# Minibinder variants against a Cellulomonadaceae PH domain-containing protein

The target is a PH domain-containing protein from Cellulomonadaceae.

Target sequence: MTARTVSELVLADEAGVWAIRAASETVFFVDLEARFLLRQAGPTSSRGPGDERWVPLMSVSGLFAGDSGVIRVGDRHAYLFDWNRAGAEFGFWVQRLVTAIDYVEAEELATLPALPQGDPL

Starting binder: PKEYLEKIKNGKAKLIDIYTIERKYAIYTVYVYKDKESEMLYFVVVRENKKTGEISMYVYVFLLEGSNIPKEELRRIIERLIEIVLDKLDERLN

A model of the two together, with the target as the first chain:
């Protein structure tokens, strides 16, 4: 019971924070209650806008499966996130093939950036 | 945003494909650009509203993780991303 892993994460059915891992040191974290996404880039990974901060997650789409709202080991996913809460445009991160989906326990969660307060602009 | 349009104008992104896709309420032309120095991919989407003739332009930015993606795999990814973007834009037409 020391680790909780799944091969398929249905976002509407689950709770908590999950680490979505691929074949790099970059990790995507999703907070299913708050509906936030965090891309924590590995030391050799390209940096993107919004890295290292929680951003509102608008949707996730499976590129092979063609559905939304589900993250699967063995697929690639496009994460749609809110780039500017006052703006009309949004951003996408397209992750490498997912190799693991792990629940984030309280100790590890404490090492991540704090969630935004959610103040409206 | 403006920053990414400037990269296209300054030749820092290469046009790698053009798609023309007819949907129920609009005709879309998608210009696909690959940033020369990063893993960024840009779509410039020109939408023509079939009913009104109105033309609008949208820019989408993707961080496409992975280097040396095989050409056929990249095309498949791009086609899927186009579907996602156009589905979202179609929702706006009501």
């Amino acid at each position: 019971m020391t680790a909780r892993t799944v091969s398929e994460l249905v976002l509407a059915d689950e709770a908590g924070v999950w680490a979505i891992r691929a074949a790099s040191e970059t990790v995507f974290f999703v907070d299913l209650e708050a509906r936030f996404l965090l891309r924590q880039a590995g030391p050799t990974s390209s940096r993107g806008p919004g890295d290292e901060r929680w951003v509102p997650l608008m949707s996730v789409s499976g590129l092979f499966a063609g559905d939304s709202g589900v993250i699967r080991v063995g697929d690639r996913h496009a994460y749609l996130f809110d780039w500017n809460r006052a703006g009309a445009e949004f951003g996408f991160w397209v992750q490498r093939l997912v190799t693991a989906i792990d629940y984030v326990e309280a100790e590890e969660l404490a090492t991540l950036p704090a969630l935004p307060q959610g103040d409206p602009l | 945003p403006k920053e990414y349009l400037e990269k296209i104008k300054n030749g820092k992104a290469k046009l790698i494909d053009i798609y023309t896709i007819e949907r129920k309420y609009a005709i879309y032309t998608v210009y696909v650009y690959k940033d020369k120095e990063s893993e960024m991919l840009y779509f410039v989407v020109v939408r023509e509203n079939k009913k009104t003739g109105e033309i609008s332009m949208y820019v989408y930015v993707f961080l496409l993780e992975g280097s040396n993606i095989p050409k056929e795999e990249l095309r498949r990814i791009i086609e899927r991303l186009i579907e996602i973007v156009l589905d979202k834009l179609d929702e706006r037409l009501n």

All structures and binding outcomes here are computed predictions, not measurements.

## 1. L63→Y

L63→Y, in binder strand 4, leaves predicted affinity about the same. Tyrosine keeps the backbone pairing with target F92 and V94 and still lies against W93, while trading target R39 for P49 and W83. The site seems to accept either side chain, and the starting design remains the parent sequence.

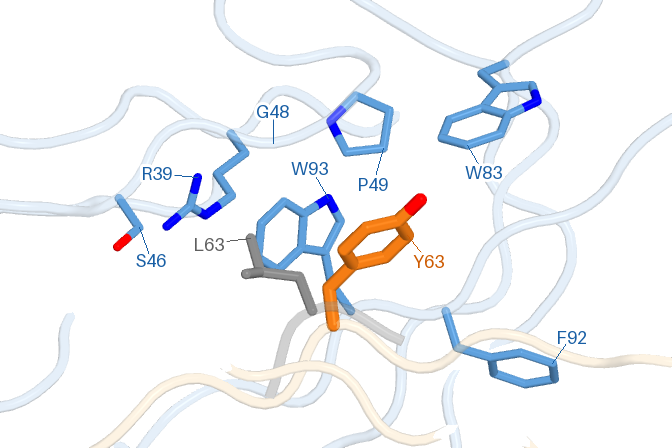
L63→Y, with the old side chain gray, the new one orange and target residues, including R39, P49, W83 and W93, blue. Only one of the repeated predictions is pictured each time, with dashes for its possible hydrogen bonds; the text counts only contacts that most of the models share.

## 2. Y60→R, I77→Q, R92→M

Combining Y60→R in strand 4 with I77→Q and R92→M in helix 2 gives a far poorer predicted binder. In the parent sequence, Y60 meets target F90, I77 meets target R76, and R92 has no consistent partner. The variant cannot be placed reliably on the target, so its contacts offer no explanation.

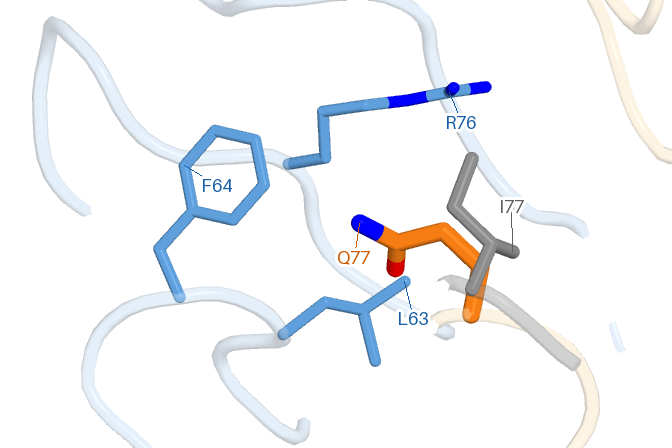
I77→Q beside target L63, F64 and R76.

## 3. Y60→N, F62→V, I84→L

With Y60→N and F62→V in strand 4 and I84→L in helix 2, the variant ranks higher and becomes the parent sequence. N60 adds a hydrogen bond to the backbone of target F90, while V62 and L84 stay against target F92. Binder Y58 and V59 now engage the target's A88–E89 loop, though R80 lets go of target L63. Better pairing along the strand may account for the gain, but no single mutation can be credited.

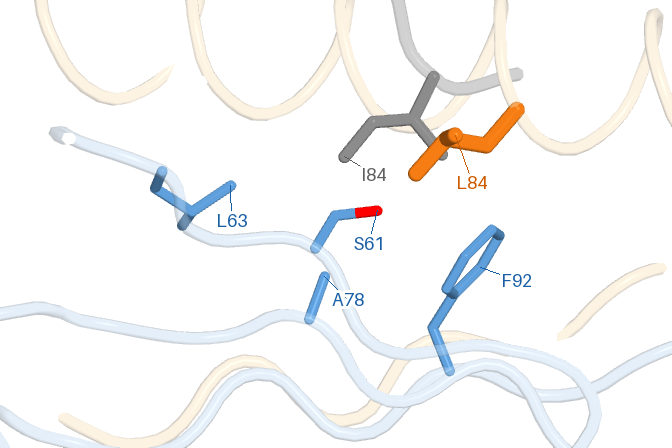
I84→L among target S61, L63, A78 and F92.

## 4. L64→K

Predicted affinity falls sharply with L64→K in strand 4. Leucine rests on target V94, whereas lysine only grazes it, and binder E39 and M40 lose their hold on target S46 and P49. A charge is probably unwelcome at this hydrophobic spot, and leucine stays.

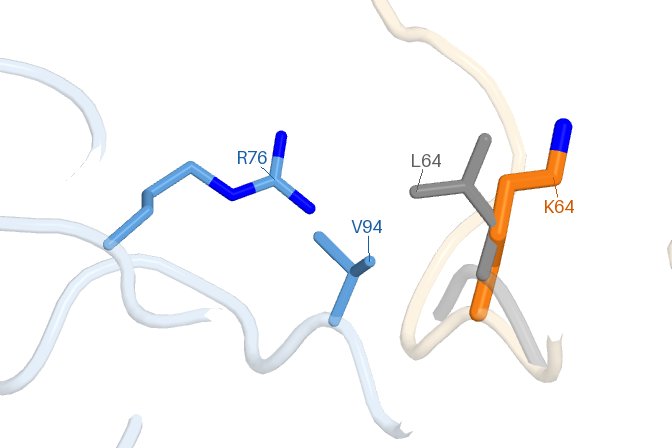
L64→K next to target R76 and V94.

## 5. R92→I

R92→I, near the end of helix 2, ranks level with the parent sequence and is not kept. By now the arginine forms a salt bridge with target D82, hydrogen-bonds to the G87 backbone and leans on F90. Isoleucine merely brushes target A88 and F90, suggesting that those polar contacts bring little net benefit.

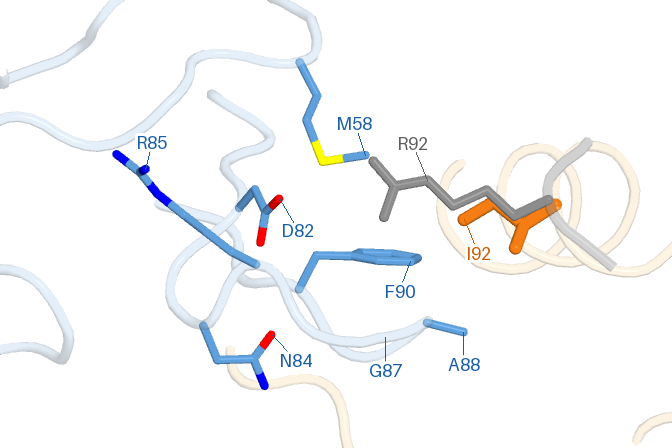
R92→I with target D82, G87, A88 and F90.

## 6. I69→L

The loop mutation I69→L makes no appreciable difference to predicted binding. Either isomer sits at the fringe of the interface, just within reach of target R76, and the parent sequence keeps isoleucine.

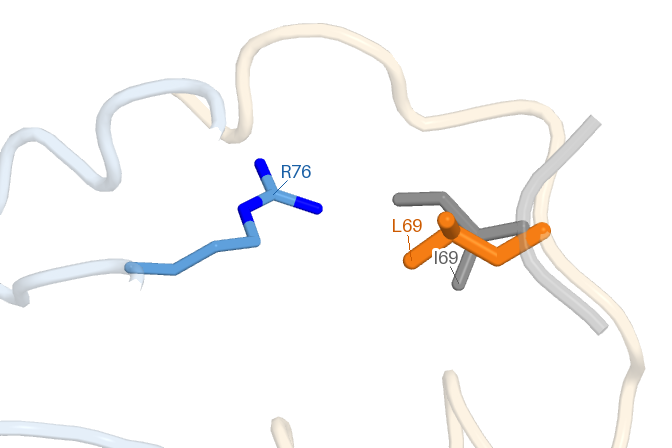
I69→L near target R76.

## 7. E39→P, E65→Y, R92→G

The loop mutations E39→P and E65→Y, together with R92→G in helix 2, make the design much less likely to bind, by the model. Y65 keeps backbone pairing but loses glutamate's salt bridges to target R39 and R96, settling against R39, G48 and W93 as the binder shifts. P39 and G92 find no lasting partners. Losing an acid between target arginines is a plausible cause, although proline and glycine could also disturb the binder's backbone. None is carried forward.

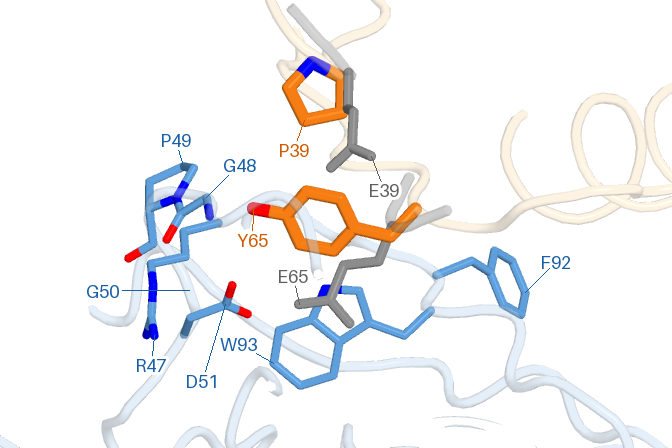
E65→Y and E39→P near target G48, P49 and W93, with the old binder laid onto the new pose.

## 8. L84→I

L84→I restores the starting residue in helix 2 and is predicted to strengthen binding, giving a new parent sequence. Both side chains touch target F92, so the contacts do not explain the gain; perhaps the β-branched shape fits better. By inference, variant 3 owed its advantage to one or both strand mutations.

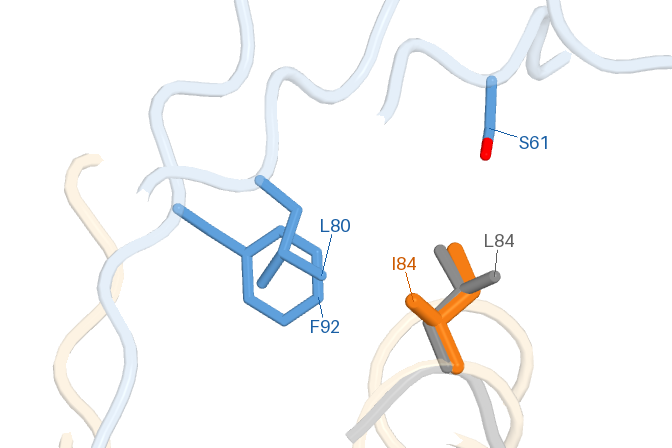
L84→I alongside target S61, L80 and F92.

## 9. R80→F

Predicted affinity holds steady with R80→F in helix 2. Arginine lies against target G66, while the ring contacts target S61 and L63 instead. The exchange appears to be an even one, and arginine remains.

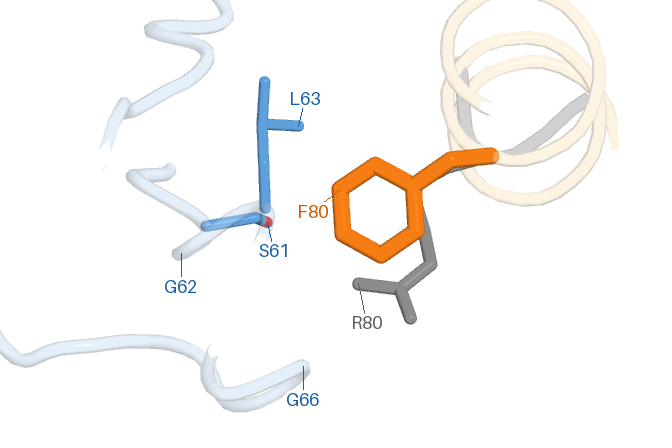
R80→F with target S61, G62, L63 and G66.

## 10. V62→I, L64→F, L81→P

A variant carrying V62→I and L64→F in strand 4 and L81→P in helix 2 ranks far lower. I62 and F64 still meet target F92 and V94, respectively, but P81 keeps only F92 where leucine spans both. Binder contacts with target R39, S46 and P49 also suffer. Proline, which cannot donate a helical backbone hydrogen bond, is a natural suspect, though it is not isolated here.

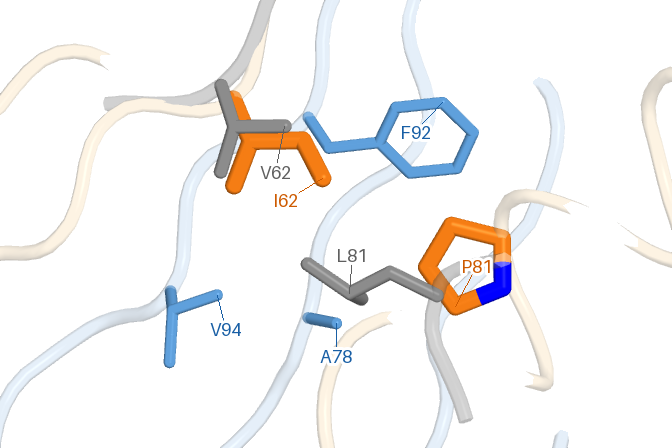
L81→P and V62→I facing target A78, F92 and V94.

## 11. P1→M

At the binder's N-terminus, P1→M yields neither a better nor a poorer predicted binder. Methionine reaches target W83 and E89, where proline only skims W83. Extra contact from a presumably mobile chain end seems worth little, and it is not adopted.

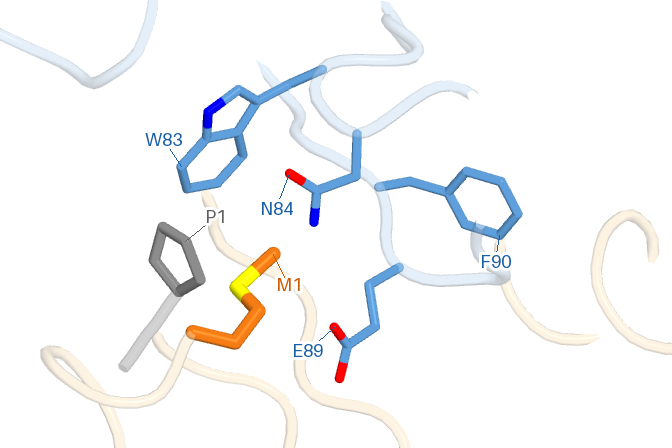
P1→M beside target W83, N84, E89 and F90.

## 12. V85→L

Predicted affinity rises with V85→L in helix 2, and this becomes the parent sequence. Valine touches target F92 alone; the longer leucine reaches F90 as well. Fuller burial of these aromatic rings probably outweighs the contact lost between binder K88 and target M58.

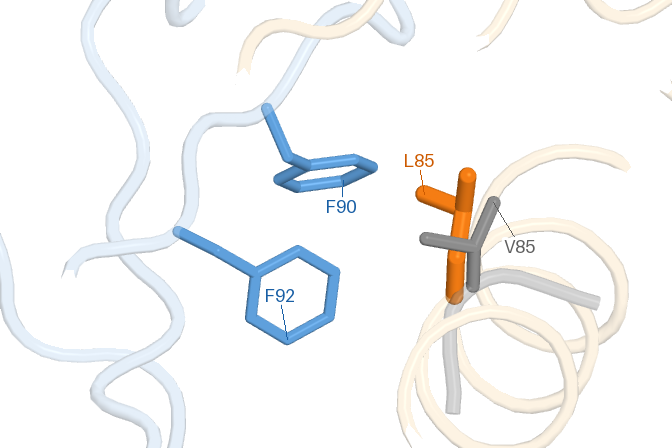
V85→L against target F90 and F92.

## 13. I69→M

I69→M ranks alongside the parent sequence, which stands. Like isoleucine and leucine in this loop, methionine scarcely reaches target R76. Elsewhere, binder E39 loses its salt bridge to target R96, and L85 and L89 slip off target F90 at no evident cost, a reason for caution about crediting F90 alone for the previous gain.

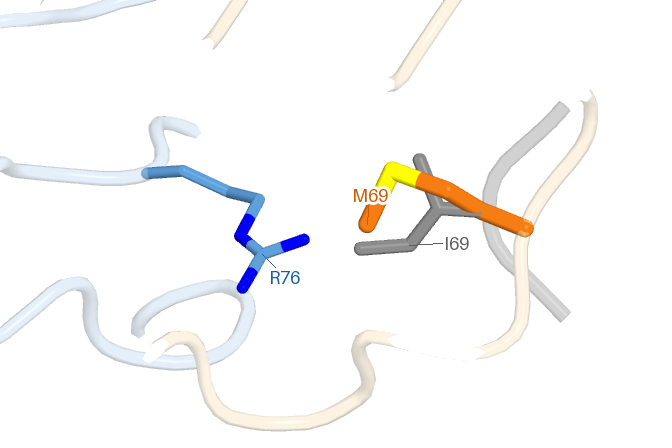
I69→M close to target R76.

## 14. E37→D

Shortening a binder loop side chain with E37→D has essentially no effect on predicted binding. Neither acid makes a persistent contact with the target, and glutamate is retained.

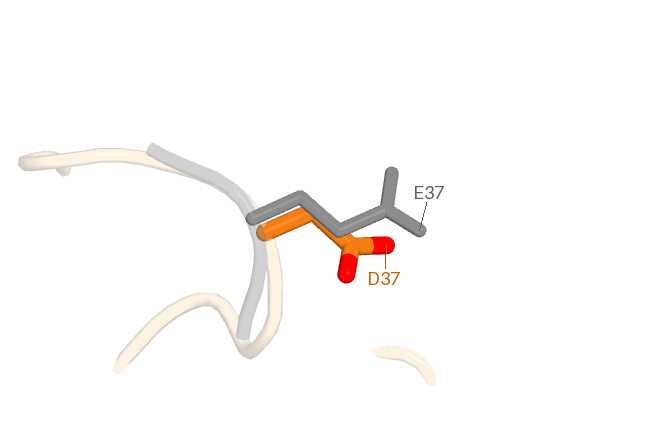
E37→D, with no target residue near enough to be drawn.

## 15. N60→F, R80→K, L81→K

Together, N60→F in strand 4 and R80→K and L81→K in helix 2 are predicted to weaken binding greatly. In the parent sequence, N60 and R80 hydrogen-bond to the backbones of target F90 and G62, respectively, and L81 covers target F92 and V94. No dependable complex emerges for the variant. Burying lysine at 81 or losing the amide at 60 could be costly, but that is inference from the old contacts.

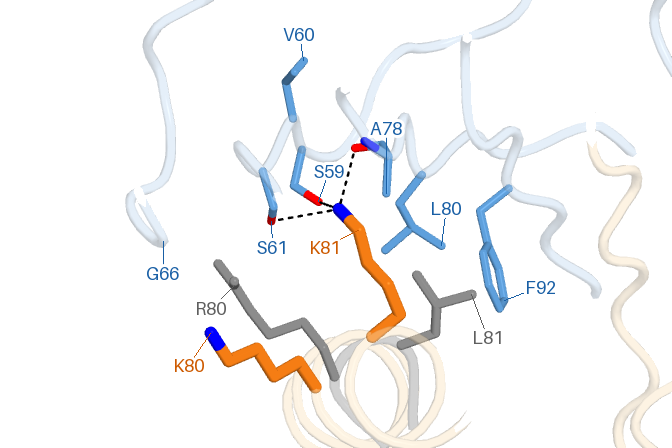
L81→K and R80→K amid target S61, G66, A78, L80 and F92.

## 16. R80→K

On its own, R80→K leaves the design about as likely to bind, by the model, and is not taken up. Lysine gives up the hydrogen bond to target G62 and makes only glancing contact with target L63 and G66. This tolerance in helix 2 points toward positions 60 and 81 for the preceding drop.

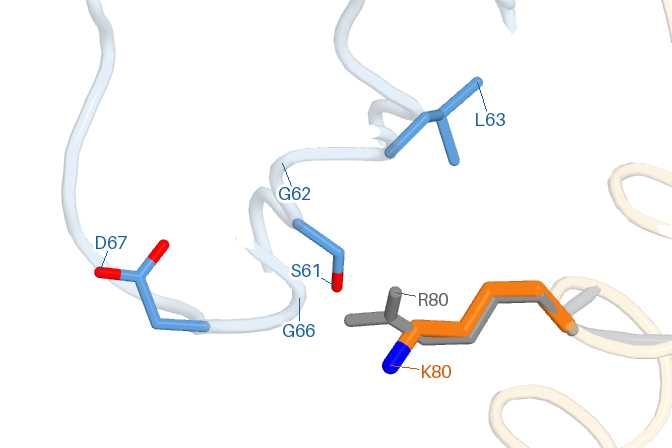
R80→K near target G62, L63 and G66.

## 17. E39→R

Reversing a loop charge with E39→R leaves the ranking much as it was. The glutamate's hydrogen bond to target S46 and salt bridge to target R96 disappear, as does binder E65's bridge to R96, and the new arginine hardly meets S46. These links look dispensable, though the parent sequence keeps E39.

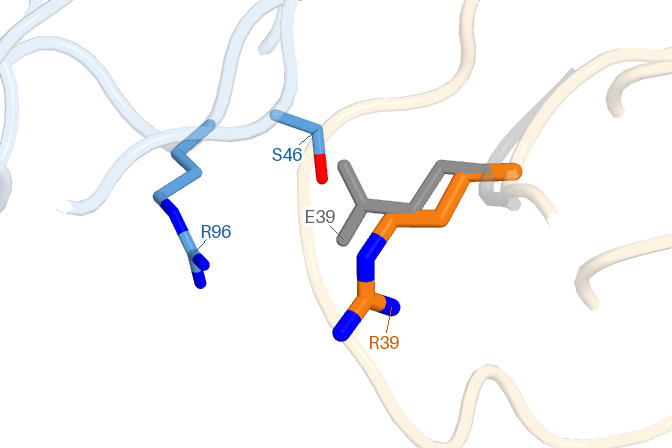
E39→R with target S46 and R96.

## 18. L81→P

L81→P alone, in helix 2, produces a much poorer predicted binder. The residue leaves target V94 and sits against target L80, F90 and F92. Binder V61 loses its backbone pairing with target F90, and E65 its polar links to target R96. Proline likely distorts the helix and leaves V94 less covered, which could suffice to explain variant 10.

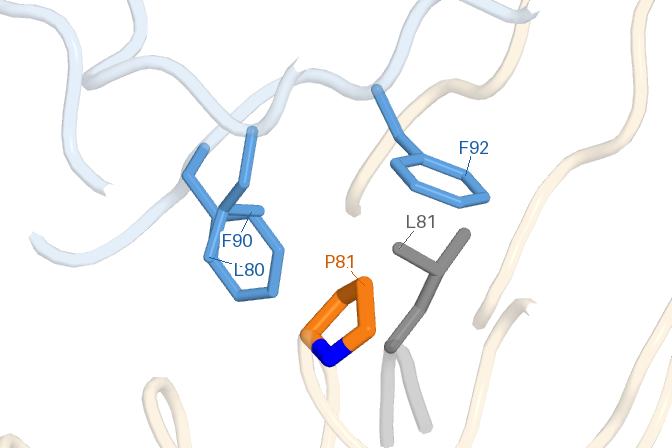
L81→P by target L80, F90 and F92, with the old binder superimposed on the new pose.

## The best design and what the target wants

Variant 12 is the best overall and ranks far higher than the start, differing from it by Y60→N, F62→V and V85→L.

Final binder: PKEYLEKIKNGKAKLIDIYTIERKYAIYTVYVYKDKESEMLYFVVVRENKKTGEISMYVNVVLLEGSNIPKEELRRIIERLIEILLDKLDERLN

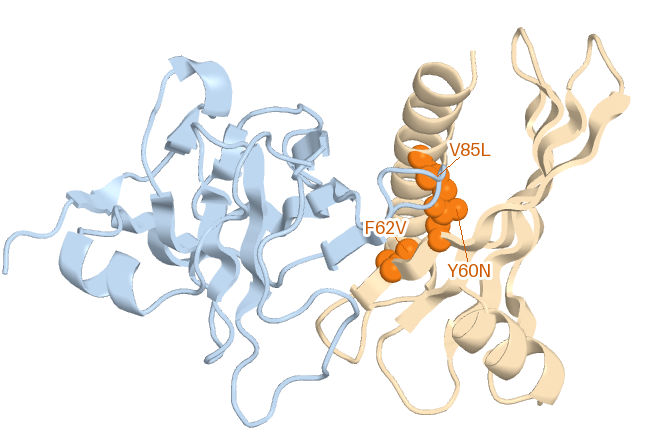
The whole final complex, with the target pale blue, the binder pale orange and the side chains changed from the start as orange spheres.

The predictions favor a binder whose residues 61, 63 and 65 pair backbone to backbone with target F90, F92 and V94, while aliphatic side chains cover that same stretch. Binder L64 and L81 sit over V94, and V62, L81, I84 and L85 surround F92. Shape matters here: isoleucine is preferred to leucine at 84, and leucine to valine at 85.

Asparagine at binder 60, bonded to the target backbone, and valine at 62 are favored as a pair, and position 63 accepts leucine or tyrosine against target W93. Glutamate at 65, between target R39 and R96, looks worth keeping, although it is never mutated alone.

Binder positions 1, 37, 39, 69, 80 and 92 tolerate the single mutations tried, with no predicted gain. The clearest things to avoid are lysine at 64 and proline at 81 and, by extension, other charges or helix breakers within the hydrophobic cluster.